# Fitting a minibinder to the strand edge of a CBS domain protein

The surface this binder covered was an exposed β-strand edge, with a charged helix on one side and a hydrophobic patch, rimmed by polar residues, on the other. It belonged to a CBS domain-containing protein from Streptosporangiales.

Target sequence: MRIANVYRPLVFGCSVSATLPEVARRMTEKNIGALAVLEADRVAGVITERDLVTALATSDDPAGLSAGMCASSDIKTATLDEDTREVARRMLDHGIRHIPVDQDGRLIGMVSMRDLLALETLAP

Starting minibinder, 77 residues long: MLSEFERALAYLKENNKKGYVLLKDDGYFMLIPADPKDIEAILNIEKLNEFSDGPYVLVGIFETEEEAEEKLKEFMQ

In silico complex, binder last:
Amino acid sequence: MRIANVYRPLVFGCSVSATLPEVARRMTEKNIGALAVLEADRVAGVITERDLVTALATSDDPAGLSAGMCASSDIKTATLDEDTREVARRMLDHGIRHIPVDQDGRLIGMVSMRDLLALETLAP
Amino acid sequence: MLSEFERALAYLKENNKKGYVLLKDDGYFMLIPADPKDIEAILNIEKLNEFSDGPYVLVGIFETEEEAEEKLKEFMQ
């Protein structure tokens, strides 16, 4: 199956100035492991659960850091024409529970591992 | 439109509250919580870039995420 058939055209995000506790709270509330980071009207990057763990491991005051300070510029994304099983394997290899969908440099939606696994369970 | 968003921003500033911002790029959406200063930054960029090729256009500012999600349903119909 293709990512185009299963992705959600809604990206959850946070502002570049959001604090790491605020980021963690939103991830928990939405049950999501990645948020787009917005600076004004542009996507500046993506912040992940791994970025939060890294901040805890390397900063004396992680609660004082912002999403903009900690966001990854090397964004792991999926494309619309990719196979869902290949994307799921890649997400597993990188420990990703949610992956943004990119089209021509634009984040156009999200896919969750849970959604991909549900499709595998229901497929004949 | 802009004056509606400026009134929403003023309300959030006055009450020291975060808002929920809904942005649109073609048929795609982004939903974020934002402090008044971040919302103001979005509005300022849109005022300066009337012919902007920027990917996201502000389409709503809400007090609660539930309100933003209800508006999103209208766009996705």

Every structure and effect reported here rested on computer prediction rather than measurement.

The binder's second strand paired with the target's edge through backbone hydrogen bonds to Pro9, Val11 and Gly13, while its helices and loops reached the surfaces on either side. Each variant was made from the running best, initially the starting design, and compared with it. Changes such as E69Q always refer to the binder.

## Around the paired strands

E69Q — predicted call: far worse. Glu69, in the binder's third helix, had formed a salt bridge with target Lys30, and with glutamine there the binder could not be placed reliably. Glutamine has nearly the same shape but no charge, which suggested that the attraction to lysine mattered.

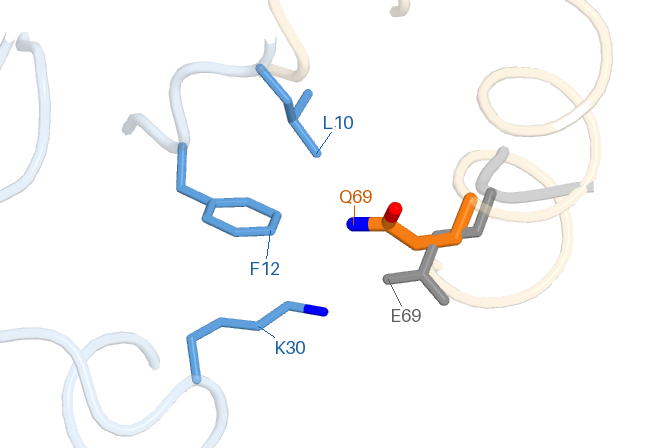
E69Q overlaid on the earlier design's pose near target Leu10, Phe12 and Lys30, with the old side chain gray, the new one orange and target residues blue. Throughout, dashed lines are the polar contacts of just the one model drawn; the text follows the consensus of the predictions, so the two can differ.

As a variant of the running best, Y28E was predicted to be a far weaker binder. Tyr28, on the binder's second strand, had rested against target Tyr7, Pro9 and Ile108, whereas the variant had no dependable binding position. A small, negatively charged group was probably a poor substitute for a ring among these largely nonpolar neighbours.

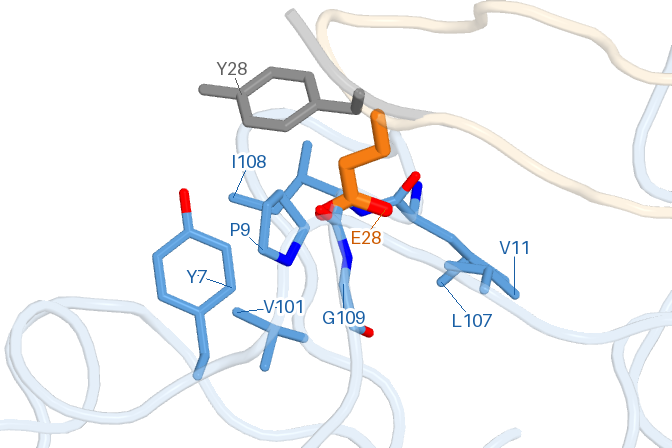
Y28E overlaid on the earlier pose, with target Tyr7, Pro9, Val11 and Ile108.

I'd call D38N a heavy loser for predicted binding. Asp38, in the binder's second helix, had hydrogen-bonded to target Ser15 and Ser17, and the change left the complex uncertain. Asparagine can also form hydrogen bonds, but a charged carboxylate may have been the better acceptor for these hydroxyls.

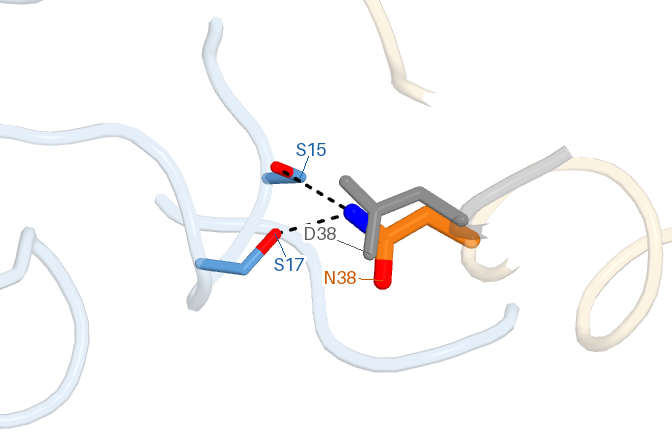
D38N beside target Ser15 and Ser17.

My guess from the modelling was that M76N left binding about unchanged. Met76, at the end of the binder's third helix, had touched target Pro9. Asparagine made no lasting contact, while binder Pro55 gained one with target Arg106. The methionine seemed dispensable, but the change offered no advantage and was not kept.

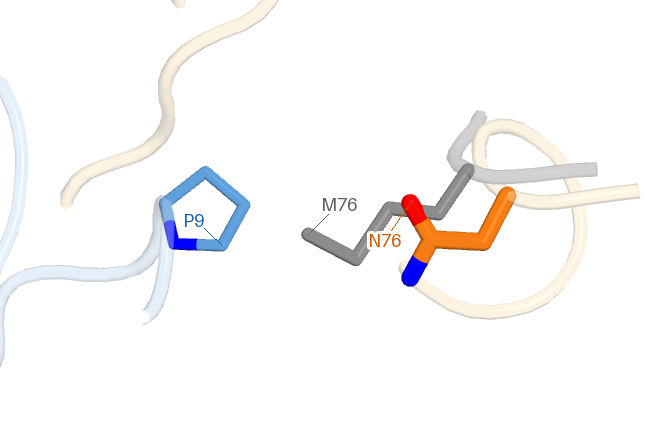
M76N near target Pro9.

L23S/I32L/E65D — computed call: far worse. On the binder's strands, Leu23 had touched target Leu38, and Ile32 had covered target Gly13, Cys14 and Leu38. In its third helix, Glu65 had formed salt bridges with target Arg26 and Lys30. No trustworthy arrangement emerged for the variant. Lost hydrophobic surface, altered branching or the shorter reach of aspartate could each have contributed.

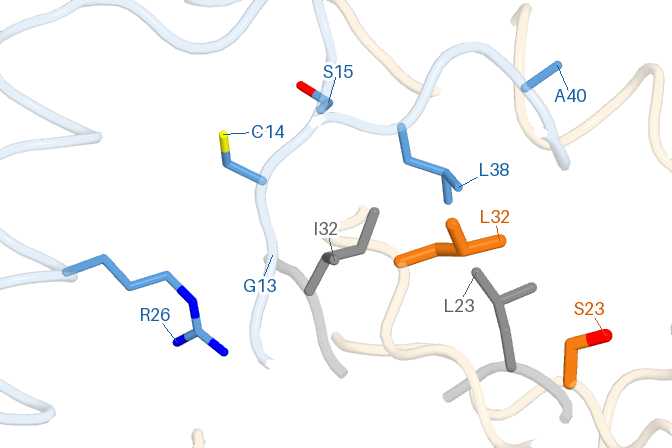
I32L and L23S overlaid on the earlier pose, near target Gly13, Cys14 and Leu38.

As a variant of the running best, Y28F was modelled as a roughly equal binder. Phenylalanine stayed against target Pro9 and Ile108 but lost Tyr7. Set beside the glutamate result, this suggested that the ring was useful and its hydroxyl optional. The binder kept Tyr28.

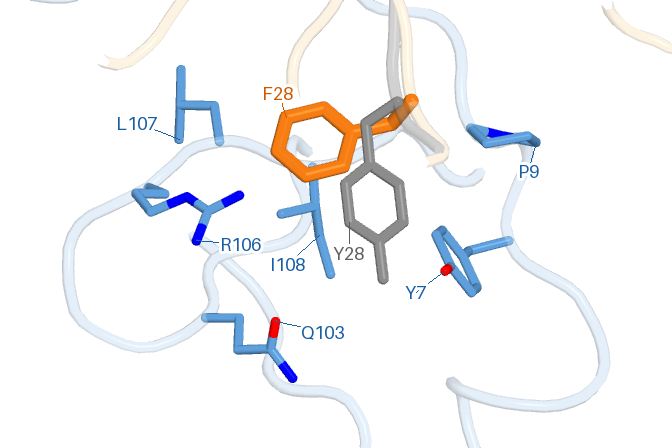
Y28F among target Tyr7, Pro9 and Ile108.

## The binder's helices and their neighbours

I'd call E65Y a loser for predicted binding, by a wide margin. Tyrosine could not replace the salt bridges from binder Glu65 to target Arg26 and Lys30, and the binder's placement became unreliable. As at binder position 69, this basic patch appeared to favor an acid, although the ring's bulk may also have hurt.

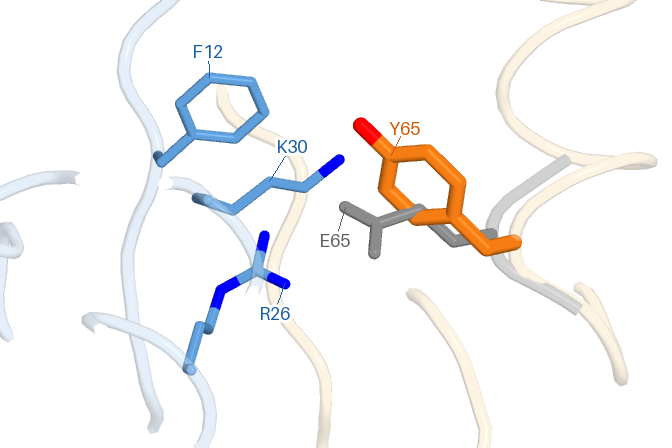
E65Y overlaid on the earlier pose, with target Phe12, Arg26 and Lys30.

My guess from the prediction was that K37R left binding much as it was. Lys37, in the binder's second helix, had only grazed target Ser17, and arginine found no stable partner. Exchanging one positive side chain for another at the rim apparently mattered little.

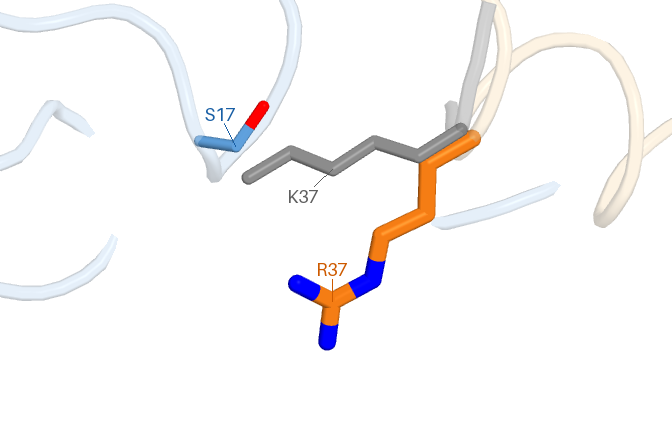
K37R near target Ser17.

K37P — predicted call: no real difference. Proline also made no persistent contact with the target. It often disrupts helices but can fit near their start, which may explain why it was tolerated here. Neither change at position 37 was carried forward.

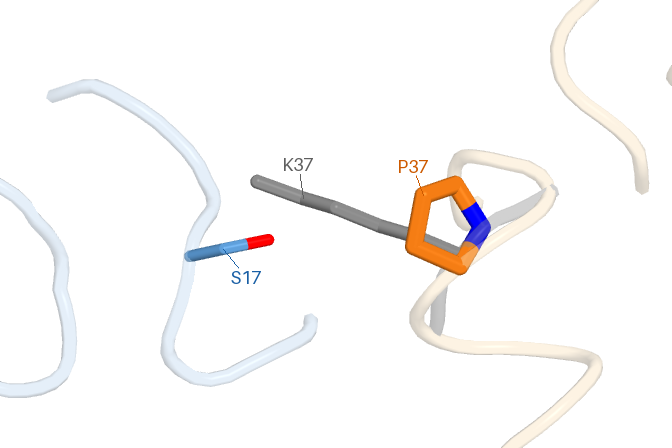
K37P near target Ser17.

As a variant of the running best, L31Q/I42D/Y56L was computed to be a weaker binder. On the pairing strand, binder Gln31 kept the backbone bonds to target Val11 and Gly13 and the contact with Phe12, but lost a backbone hydrogen bond to target Arg26. In the second helix, binder Ile42 had leaned on target Ala40; aspartate instead bonded to that residue's backbone and to target Ser15 and Ser17, while binder Asp38 lost both serines. Binder loop residue 56 traded a hydrogen bond to the backbone of target Leu107 for contact with Asp41 and Arg42.

The new contacts may simply have displaced better ones, though no single change could be blamed. The starting design remained the running best.

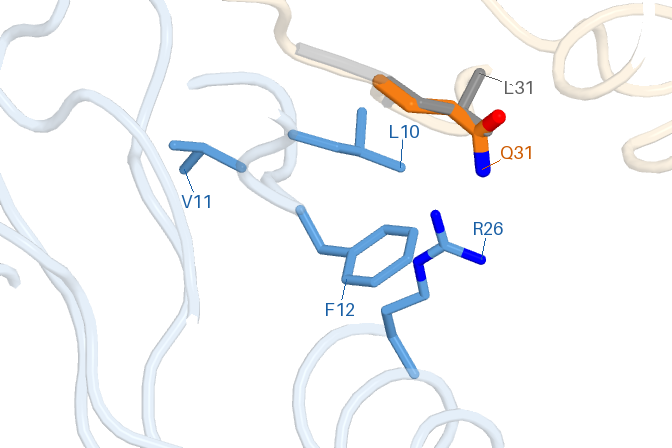
L31Q with target Leu10, Val11, Phe12 and Arg26.

## The binder's first strand

I'd call D25F a winner for predicted binding. Binder Asp25 had formed a salt bridge with target Arg106, whereas phenylalanine settled against target Val43. Covering nonpolar surface may have been worth more than that ion pair, since exposed charges are already well satisfied by water.

Other contacts shifted too. Binder Tyr28 exchanged target Tyr7 for Val11, binder Tyr56 took over target Ala40 from binder Ile42, and binder Met30 lost target Leu38. This variant became the running best.

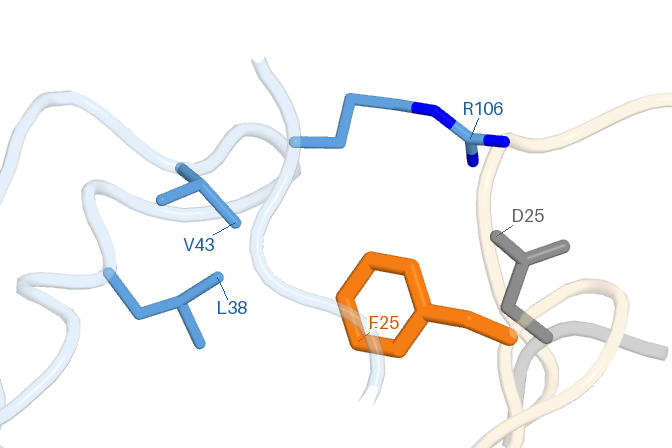
D25F with target Leu38, Val43 and Arg106.

My guess from the computed result was that F25V weakened binding. Valine lost target Val43 and held no other steady contact, although binder Met30 picked up that residue while losing target Val11. Hydrophobicity alone seemed insufficient at position 25, where the side chain probably needed reach as well. Phe25 stayed in the binder.

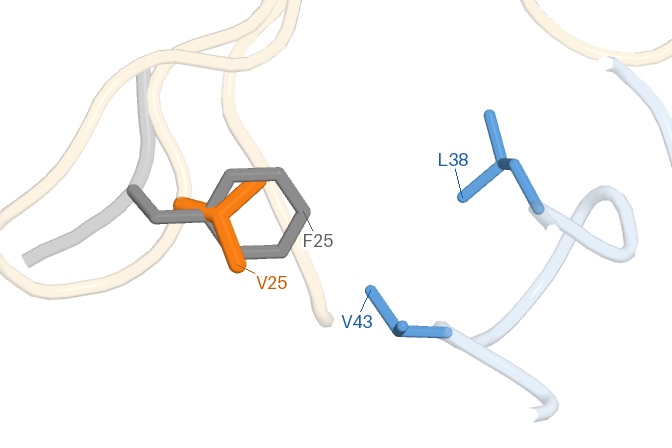
F25V near target Leu38 and Val43.

## Along the pairing strand

Y28R/P33E/L58K — modelled call: worse. Binder Arg28 still touched target Pro9 and Ile108 and gained a hydrogen bond to Gln103, but it lost Val11 and brought its positive charge close to target Arg106. Binder Glu33 added a salt bridge to target Arg25 and a backbone bond to Gly13. Position 58, on the binder's third strand, made no lasting target contact before or after. With attractive and repulsive contacts arriving together, this variant alone could not separate their effects, and it was dropped.

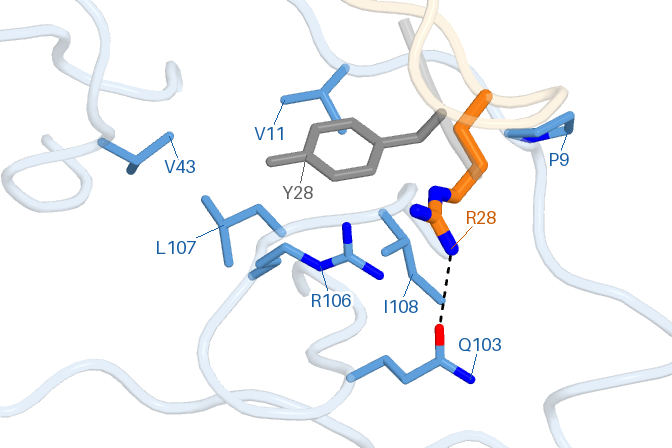
Y28R with target Pro9, Gln103, Arg106 and Ile108.

As a variant of the running best, P33E alone was predicted to be a stronger binder. Glutamate retained proline's contact with target Arg26, and again formed the salt bridge to Arg25 and the backbone bond to Gly13. Proline lacks a backbone NH, so replacing it plausibly extended the strand pairing while adding a complementary charge. Binder Met30 regained target Leu38, while binder Phe25 lost target Val43, so that particular contact was apparently not essential.

P33E was carried forward alongside D25F. Its result also placed the previous variant's loss on Y28R, L58K or both.

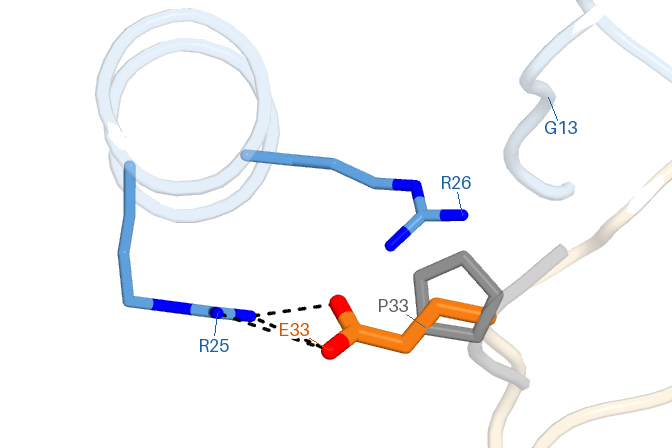
P33E with target Gly13, Arg25 and Arg26.

I'd call M30S a severe loser for computed binding. Binder Met30 had stretched across target Val11, Ala36 and Leu38, while serine offered only a hydrogen bond to the backbone of Val11. That bond was probably poor compensation for uncovering the middle of the hydrophobic patch, and methionine was retained.

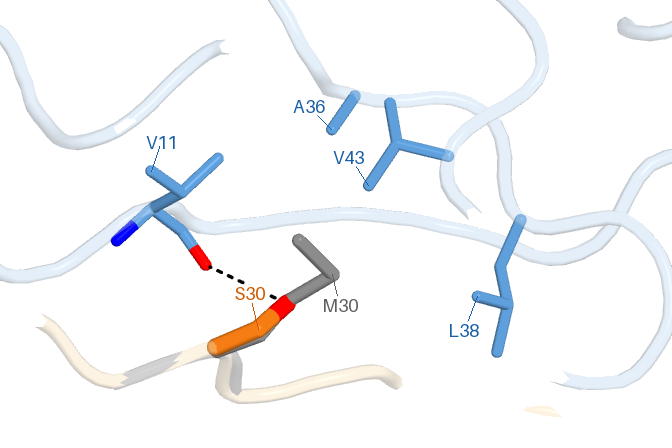
M30S with target Val11, Ala36, Leu38 and Val43.

My guess from the modelling was that I32V left binding essentially unchanged. The shorter side chain kept target Cys14, gained Gly13 and lost Leu38, which binder Leu23 now touched again. Valine preserves isoleucine's nonpolar, β-branched character, which suits a strand and may explain the tolerance. The running best kept Ile32.

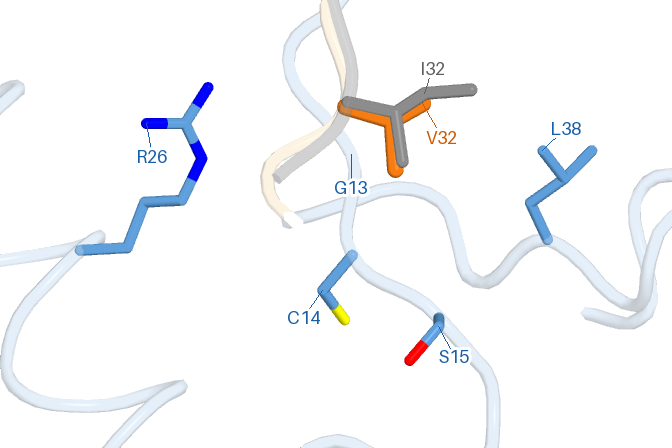
I32V with target Gly13, Cys14 and Leu38.

## The binder's loops and position 28

K18L/Y28H/G54S — predicted call: better. In one binder loop, Leu18 gave up lysine's salt bridge to target Glu22 but stayed in contact with it. Binder His28 kept a ring against target Pro9 and Ile108, and added both packing and a hydrogen bond with Tyr7. In another loop, where glycine had made no steady contact, binder Ser54 touched target Asp41 and hydrogen-bonded to its backbone. Binder Ser52 also bonded to that aspartate, and binder Phe25 and Pro55 came against target Arg106.

The added hydrogen bonds may have secured the rim, but the credit belonged to the set as a whole. All three changes entered the running best.

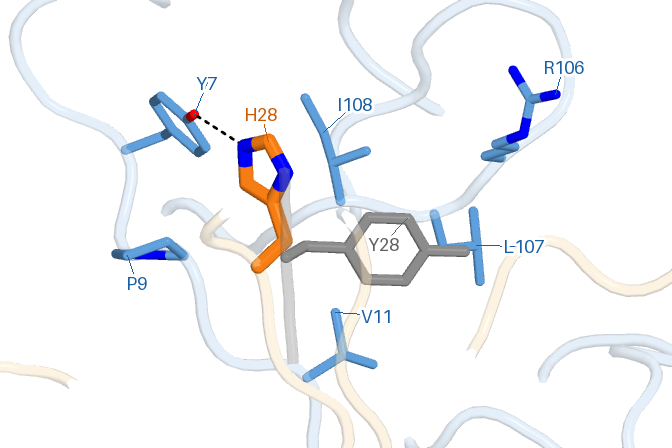
Y28H with target Tyr7, Pro9 and Ile108.

As a variant of the running best, H28R/D53S/P55N was expected to be a weaker binder. Binder Arg28 hydrogen-bonded to target Tyr7 and Gln103 and kept Pro9 and Ile108, but no longer lay against the tyrosine. In the binder's loop, Ser53 lost aspartate's faint touch on target Arg42, and Asn55 lost proline's contact with target Arg106. Binder Ser52 and Ser54 also gave up contacts with target Asp41. Removing proline may have loosened the loop, or losing the ring at position 28 may have spoiled the fit. The variant was not kept.

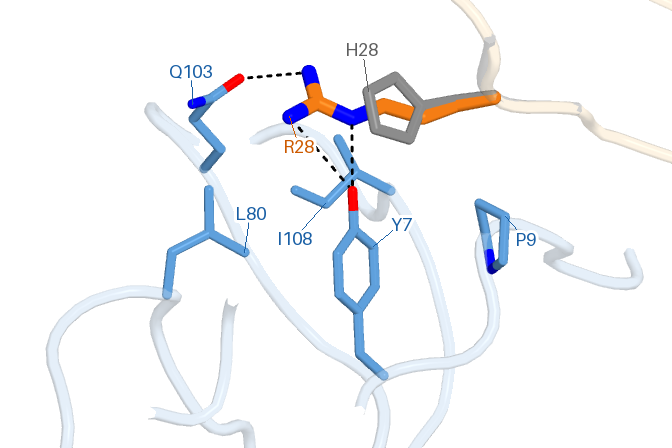
H28R with target Tyr7, Pro9, Gln103 and Ile108.

## The whole interface

The best design overall carried K18L/D25F/Y28H/P33E/G54S. It was predicted to bind far better than the starting design, with a confidently modelled interface.

Final sequence: MLSEFERALAYLKENNKLGYVLLKFDGHFMLIEADPKDIEAILNIEKLNEFSDSPYVLVGIFETEEEAEEKLKEFMQ

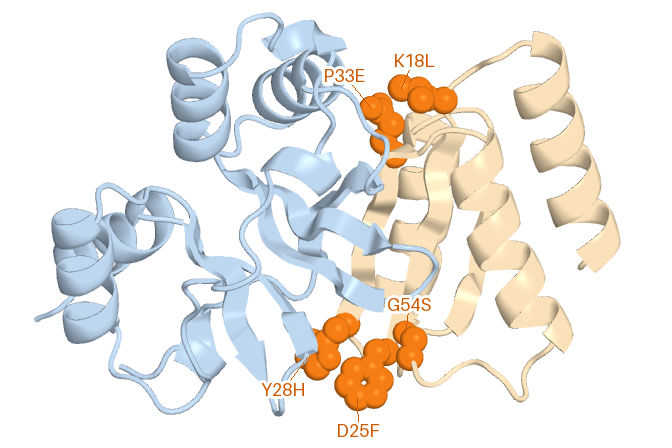
The final complex, with the target pale blue, the binder pale orange and the side chains that differ from the start shown as orange spheres.

The predictions favored a binder strand, residues 29 to 33, paired with the target's edge from Pro9 to Gly13. Along it they favored a long nonpolar side chain at position 30, over target Val11, Ala36 and Leu38, either isoleucine or valine at 32, and glutamate at 33, facing target Arg25. An aromatic ring suited binder position 28, beside target Pro9 and Ile108, and phenylalanine did better than aspartate or valine at binder position 25. The binder's Leu18, His28 and Ser54 were supported only as a group.

Around this core, the predictions favored keeping three binder acids: Asp38 for target Ser15 and Ser17, Glu65 for target Arg26 and Lys30, and Glu69 for target Lys30. Binder positions 37 and 76 tolerated the changes tried. What they disfavored was neutralizing those acids, shrinking the side chains at 25 or 30, and putting glutamate at 28. Arginine at 28 also looked best avoided, though it appeared only in combination with other changes.